Editing a minibinder against a WXG100 protein

The target is a WXG100 family type VII secretion target from Nocardioides: MTVNLTHDSMRRAIAALAKASHQLAEDSARADLRVTAFLDSGWSGVAAERFDEAWQEWKTAAEQVQDGLTSMSELVKAAHADLVHQDDESQRRLDSLAQRLVDRLG

The starting design is a minibinder of 75 residues: DELKQIKKQLKKLKKQIKKIEEIIKELKDLSKSFPDFSPVFQKKLDELSDELSPLYKPLKKIYEAIKELEEEEEE

This is the structural model for those sequences.
Amino acid sequence: MTVNLTHDSMRRAIAALAKASHQLAEDSARADLRVTAFLDSGWSGVAAERFDEAWQEWKTAAEQVQDGLTSMSELVKAAHADLVHQDDESQRRLDSLAQRLVDRLG
Amino acid sequence: DELKQIKKQLKKLKKQIKKIEEIIKELKDLSKSFPDFSPVFQKKLDELSDELSPLYKPLKKIYEAIKELEEEEEE
């Protein structure tokens, strides 16, 4: 029917969000291994302390982004499933369902 | 050395953040192209954008700290 472009865009968005979350987690873990090795190698002083503090702050923020990306992927997936059965009346019901999903995921 | 490898990894992380920004932008554009798309999606996208913002300040602090560490090596 007329929604093939929307379906493809939503499927790509679901995959991209999940992949971005996973890649951020992997790259963060690899960076953390190197940061830990660097700090364990005996570097000290104010600059090393600022580096470590900023790195820990970054890791905390990155974990929240990872969770947000996963949540957004699931939201798009749920909306995509409902869109497959779309007609004029179903559009209004879809808006209501999406609101309830965000409230639960929220 | 280890600082060079750390800078390489930070560059990768910066690329990932930019990719995530592009995904959010594409989803916001998708939402505009379909006006019946739920306002609930817009709210979640705004929340995700807000979660992304705190990544930039620590990255800047990290680069500044690396610069100071590199100056210590040159002594």

All structures and outcomes here come from computational predictions of the binding interface, not from measurements.

The first mutant changes binder Gln5 to Trp, and here's the deal: it is predicted to bind worse than the starting design, our reference. Both side chains lie against target Arg34, so the big ring finds no new partner, while far away binder Phe41 loses touch with target Ala79. The reference stays.

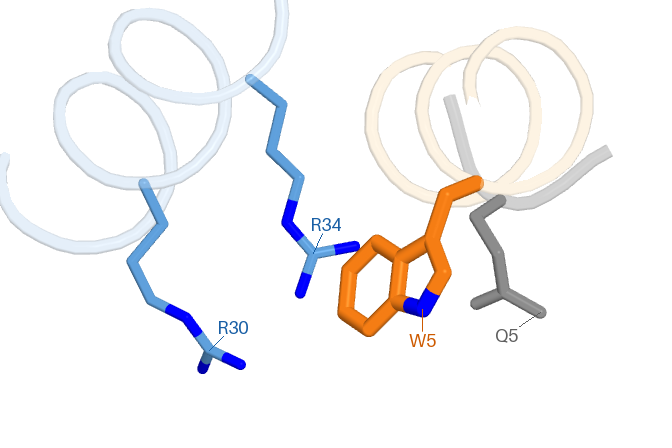
Gln5 to Trp near target Arg30 and Arg34, with the old side chain in gray, the new one in orange and target residues in blue. These views use one predicted model apiece and draw its polar contacts as dashes; some don't hold up in repeat predictions, and the text doesn't count them.

Changing binder Leu13 to Tyr and Val40 to Ala brings a large decline in predicted affinity. Leu13, on the first helix, rests against target Asp27, Trp55 and Trp58, while Val40, on the second, has no consistent partner. The mutant yields no reliable complex, so neither edit can be singled out.

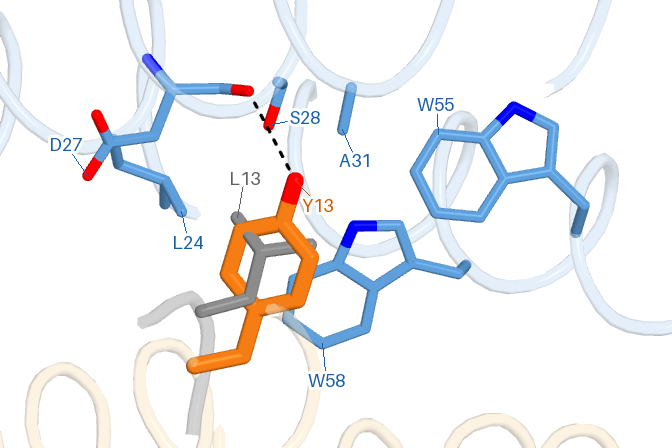
Leu13 to Tyr among target Asp27, Trp55 and Trp58.

With binder Gln16 to Thr and Ile62 to Val, one would expect binding about as tight as the reference's. Gln16 only grazes the target, whereas Thr meets target Gln23 and Leu24 and hydrogen bonds to Asp27. Val62 keeps Ile's contacts with target Phe51, Ala54 and Trp55, so a smaller branched side chain seems able to cover that patch. Neither edit is kept.

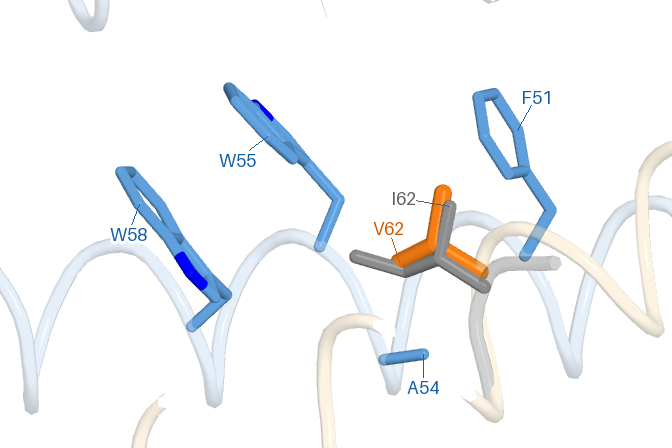
Ile62 to Val beside target Phe51, Ala54 and Trp55.

For binder Phe41 to Asn, the prediction is weaker binding. The Phe ring spreads over target Met72, Leu75, Val76 and Ala79, a greasy stretch that Asn hardly reaches. A short polar amide is probably a poor substitute for that hydrophobic cover.

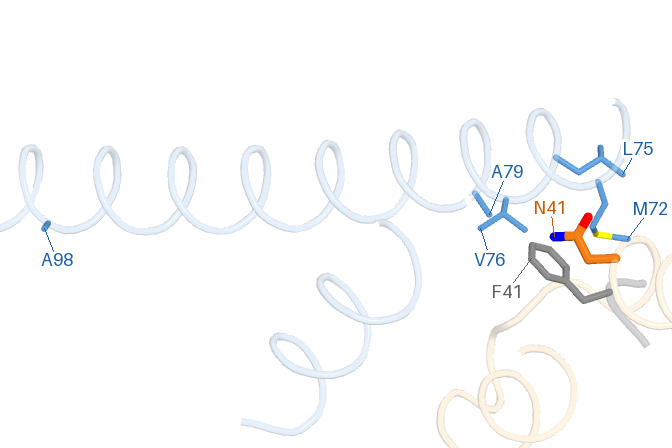
Phe41 to Asn facing target Met72, Leu75, Val76 and Ala79.

Binder Leu3 to Ser with Leu55 to Phe gives a steep drop in computed affinity. Leu3 normally touches target Phe38, and Leu55 nestles among target Trp58, Ala61, Ala62 and Val65. No trustworthy arrangement emerges for the mutant. Lost hydrophobic contact at one site, crowding at the other, or both could be responsible.

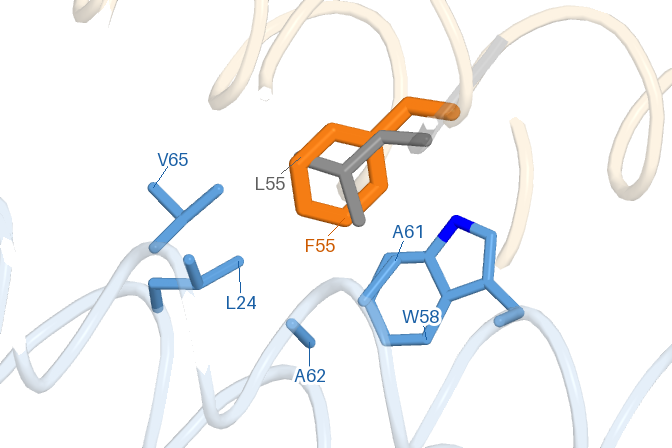
Leu55 to Phe among target Trp58, Ala61, Ala62 and Val65.

One would expect binder Leu13 to Tyr, on its own, to bind more weakly than the reference. Tyr keeps Leu's partners, adds target Leu24, Ser28 and Ala31, and hydrogen bonds to the backbone of target Asp27 and Ser28. More contact is not necessarily a better fit, and the ring may be too bulky here. The earlier pair fared worse still, hinting that Val40 to Ala added to the damage.

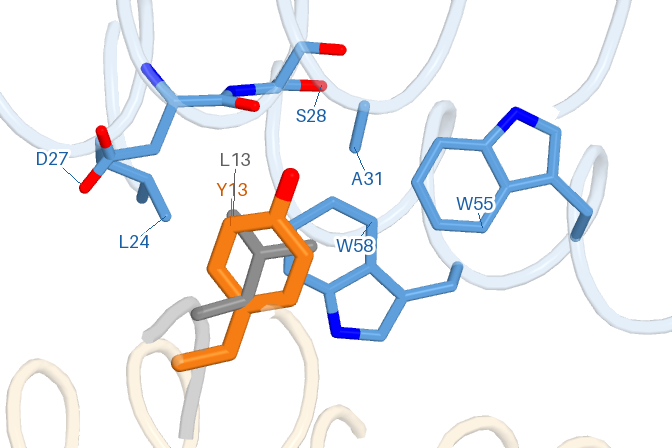
Leu13 to Tyr with target Leu24, Asp27, Ser28, Trp55 and Trp58.

Binder Leu13 to Glu comes out about level with the reference in predicted binding. Glu gives up target Trp55, stays against Asp27 and Trp58, and hydrogen bonds to the backbone of target Ser28. Taken with Tyr, this suggests that a slim shape matters more here than greasiness. Leu stays.

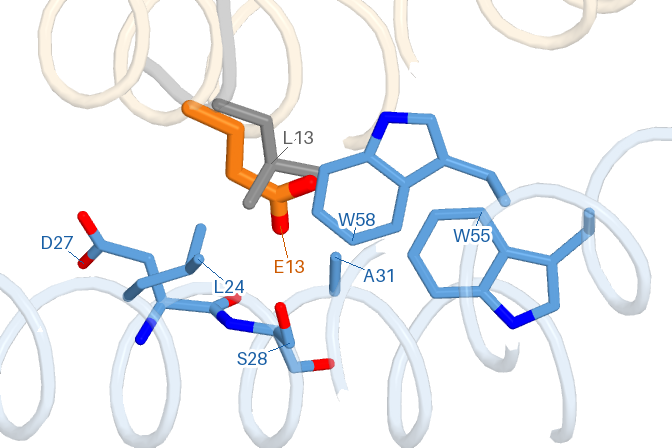
Leu13 to Glu near target Asp27, Ser28 and Trp58.

Changing binder Lys12 to Asn and Leu48 to Met makes no real difference to modelled affinity. Asn removes a positive charge from beside target Arg30 and just brushes Asp27. Met48 holds on to target Gly68 and Leu69 but loses Met72. The effects may be small or may cancel, and the reference is unchanged.

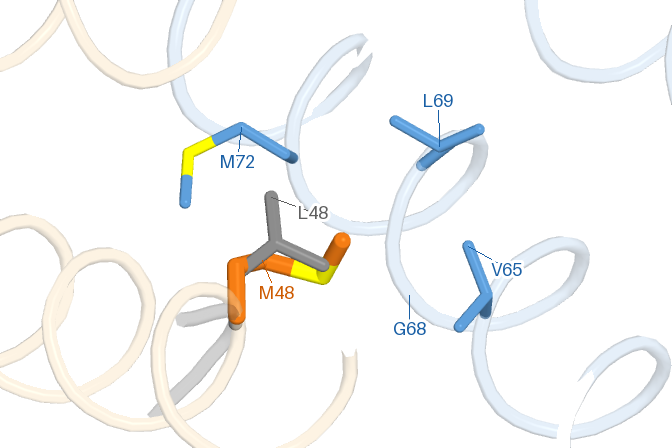
Leu48 to Met beside target Gly68, Leu69 and Met72.

With binder Asp36 to Ser and Leu52 to Trp, one would expect a looser hold on the target. Asp36, in the loop, has no regular partner, and Ser only skims target Leu83. Leu52 sits against target Val65, which the much larger Trp scarcely meets. Binder Leu27, Phe41 and Leu48 each lose a contact too, perhaps because the ring disturbs how the helices sit, though the edits are not separated.

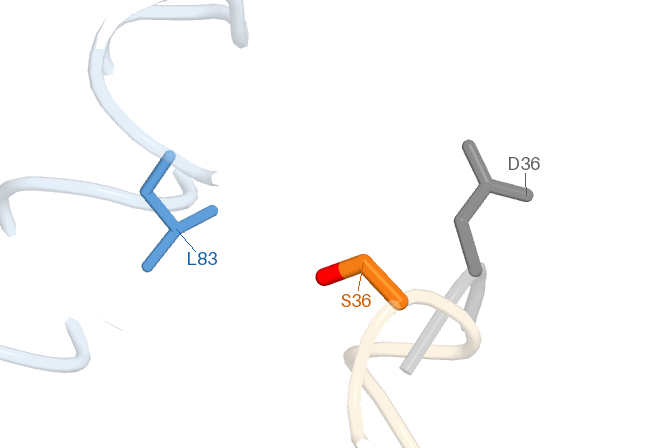
Asp36 to Ser near target Leu83.

Binder Ser33 to Tyr is predicted to bind better. Neither side chain, at the end of the first helix, touches the target consistently. Binder Lys12 is no longer close to the like-charged target Arg30, but that also happens in mutants that gain nothing, so the contacts do not explain the result. This mutant becomes the reference.

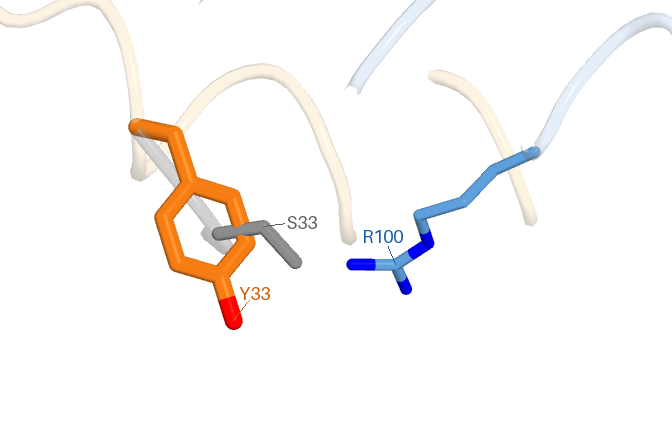
Ser33 to Tyr, shown with target Arg100.

Binder Ile62 to His marks a decline in predicted affinity from the new reference. Here Ile touches target Phe51, Ala54, Trp55 and Trp58, and His loses Trp58 as other contacts shift around it. A flat, polar ring probably suits this largely aromatic patch less well than a branched hydrocarbon.

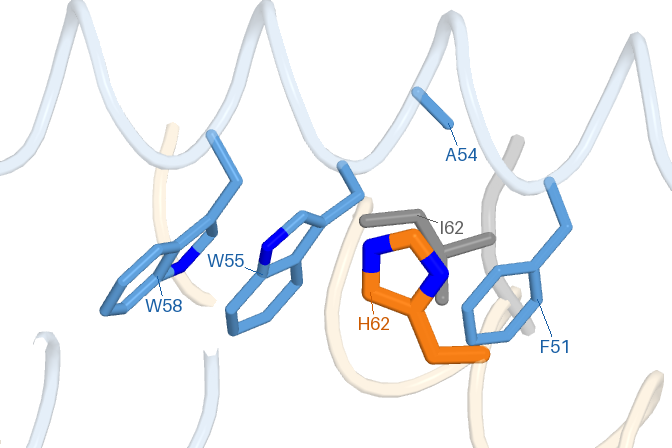
Ile62 to His among target Phe51, Ala54, Trp55 and Trp58.

One would expect binder Leu10 to Ser together with Ile62 to His to bind far more weakly. Leu10's light touch on target Trp55 disappears, and His62 retains only target Phe51 and Trp55. A new salt bridge from binder Lys12 to target Asp27 does not compensate. Since His62 alone costs less, Leu10 seems to matter, perhaps by supporting the binder's own core.

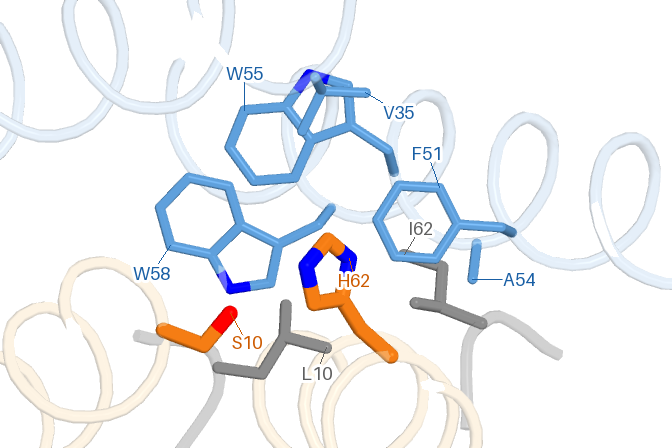
Leu10 to Ser and Ile62 to His near target Val35, Phe51 and Trp55.

For binder Lys44 to Asn with Ile62 to Trp, the forecast is much weaker binding. Lys44's long chain normally lies along target Met72 and Leu75, and Ile62 fills the aromatic patch. Asn may be too short and Trp too large, but the modelled complex is too uncertain to tell.

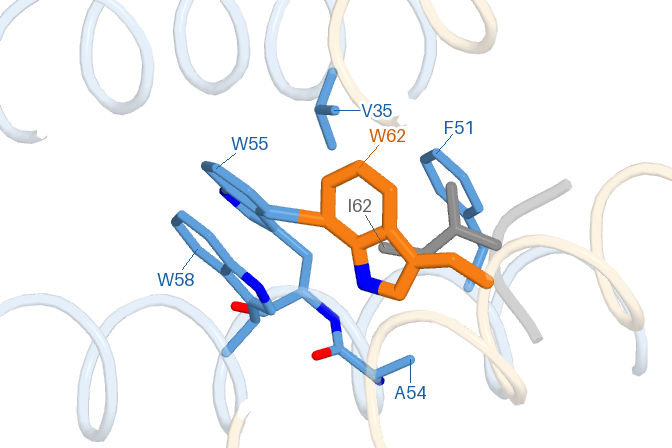
Ile62 to Trp beside target Phe51, Trp55 and Trp58.

Binder Pro35 to Phe lowers computed affinity. Neither residue makes lasting contact with the target, yet distant binder Ile6, Leu69 and Glu73 each lose a partner. Proline restricts the backbone, so it may help set the turn between the helices. The Tyr33 design remains the reference.

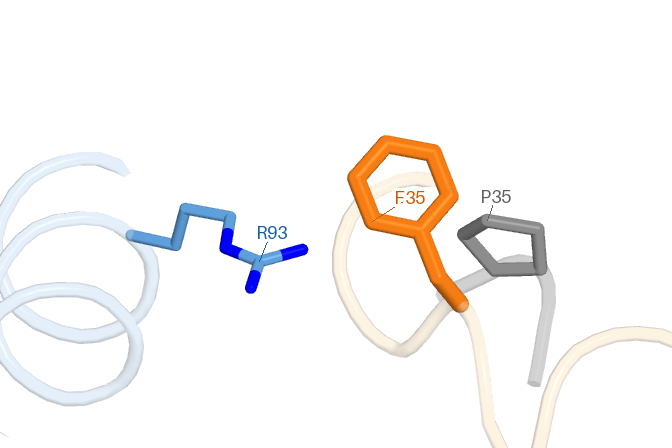
Pro35 to Phe, shown with target Arg93.

One would expect binder Ile66 to Val to bind more tightly than the reference. Val is one carbon smaller and still meets target Phe51. Binder Leu55 gains a backbone hydrogen bond to target Trp58, while the same distant contacts vanish as with Phe35, so those losses are a poor guide. The trim may let the helix settle better, and it is carried forward.

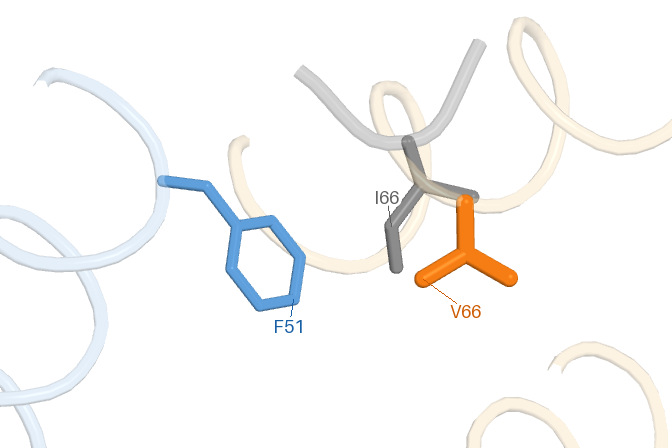
Ile66 to Val against target Phe51.

Next come binder Phe37 to Lys and Ile62 to Val, and the predicted result is stronger binding. Phe37 lies against target Ala79 and Asp82. Lys keeps the Ala79 contact and forms a salt bridge with Asp82, a natural match for that acid. Val62 preserves the contacts with target Phe51, Ala54 and Trp55. The salt bridge is a plausible cause, but neither edit is tested alone, and both enter the reference.

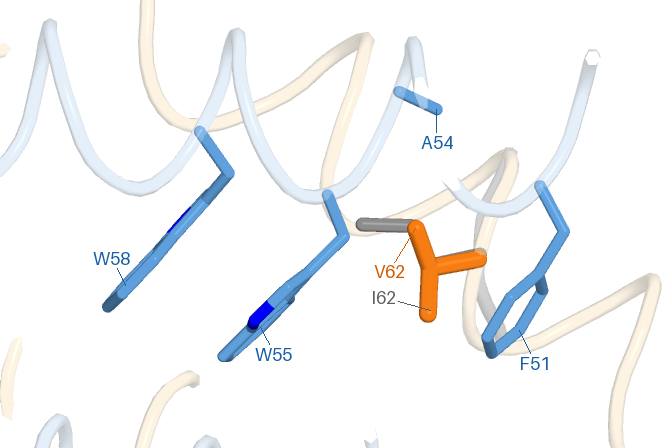
Ile62 to Val with target Phe51, Ala54, Trp55 and Trp58.

Binder Leu13 to His with Leu69 to Trp brings a sharp fall in modelled affinity. His13 trades target Trp55 for Ser28, and Trp69 reaches only the target residues Leu already touches, Phe38 and Trp43. A ring at position 13 again accompanies a loss, though either edit could contribute.

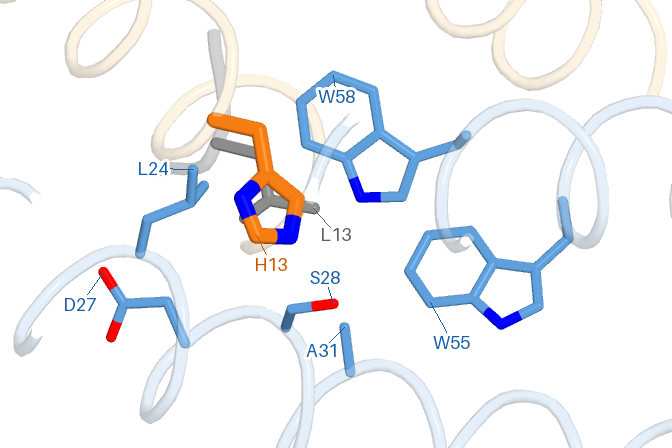
Leu13 to His near target Asp27, Ser28, Trp55 and Trp58.

With binder Glu51 to Leu, one would expect weaker binding. Glu only fringes the target, while Leu settles against target Gln64 and Val65, and binder Glu2 gains a salt bridge to target Arg34. These apparent gains leave the decline unexplained, and Glu stays.

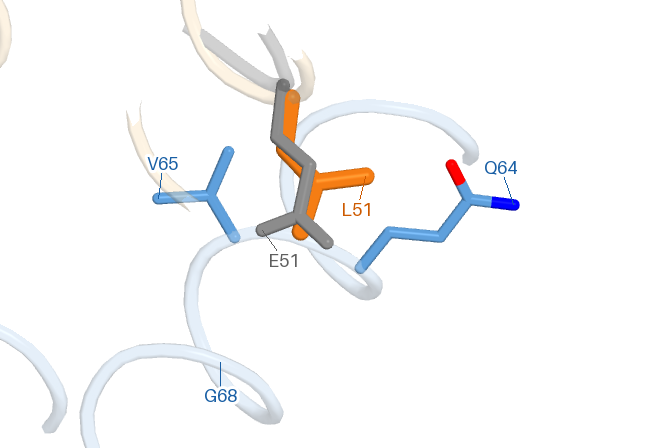
Glu51 to Leu beside target Gln64, Val65 and Gly68.

Binder Gln16 to Thr with Lys44 to Glu is predicted to bind far worse. Thr keeps the hydrogen bond that Gln now makes to target Asp27 and adds Gln23 and Leu24. Glu44 retains only target Leu75, losing Lys's contact with Met72 and hydrogen bond to Ser71. Thr16 appeared earlier in a neutral pair, so suspicion falls on the shorter, oppositely charged Glu, without proof.

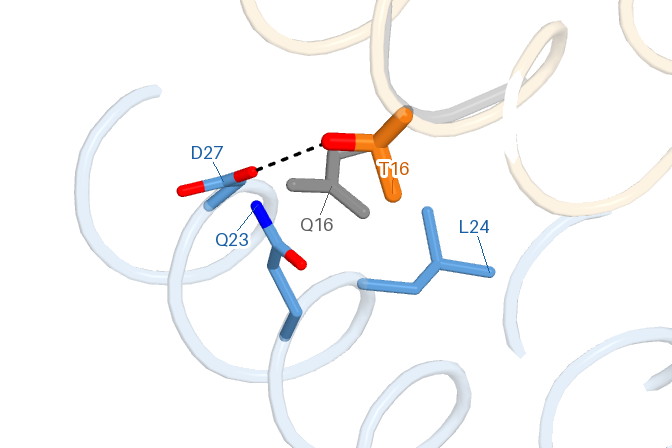
Gln16 to Thr near target Gln23, Leu24 and Asp27.

The best design overall carries Ser33 to Tyr, Phe37 to Lys, Ile62 to Val and Ile66 to Val, and is predicted to bind far better than the start: DELKQIKKQLKKLKKQIKKIEEIIKELKDLSKYFPDKSPVFQKKLDELSDELSPLYKPLKKVYEAVKELEEEEEE

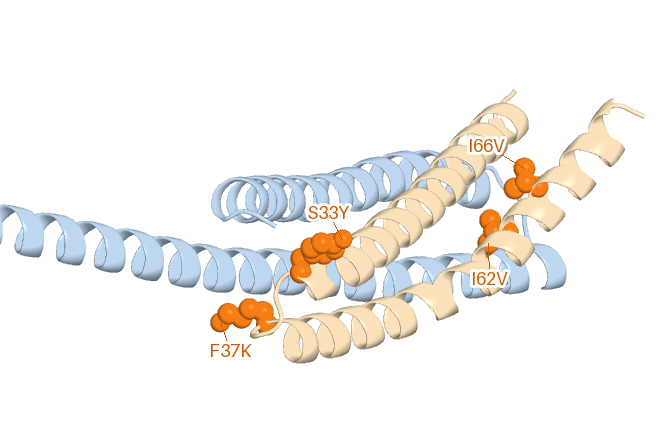
The final complex, with the target in pale blue, the binder in pale orange and the side chains that differ from the start as orange spheres.

The predictions favor two helices presenting modestly sized hydrophobic side chains. Binder Val62 and Val66 suit the patch around target Phe51, with Leu10, Leu13 and Leu55 against target Trp55 or Trp58, and Leu52 on target Val65. Position 13 tolerates Glu, but every mutant with a new ring at binder position 13, 52, 55, 62 or 69 fares worse, though several carry a second edit.

The stretch from target Ser71 to Asp82 appears to want a large hydrophobe at binder position 41 and long, positive lysines at 37 and 44. At the turn, the models prefer Pro35 and Tyr33, which touches target Met1 in the final complex. They argue against polar replacements for binder Leu10, Phe41 or Val62, and against adding greasy side chains at edge positions such as 5 and 51.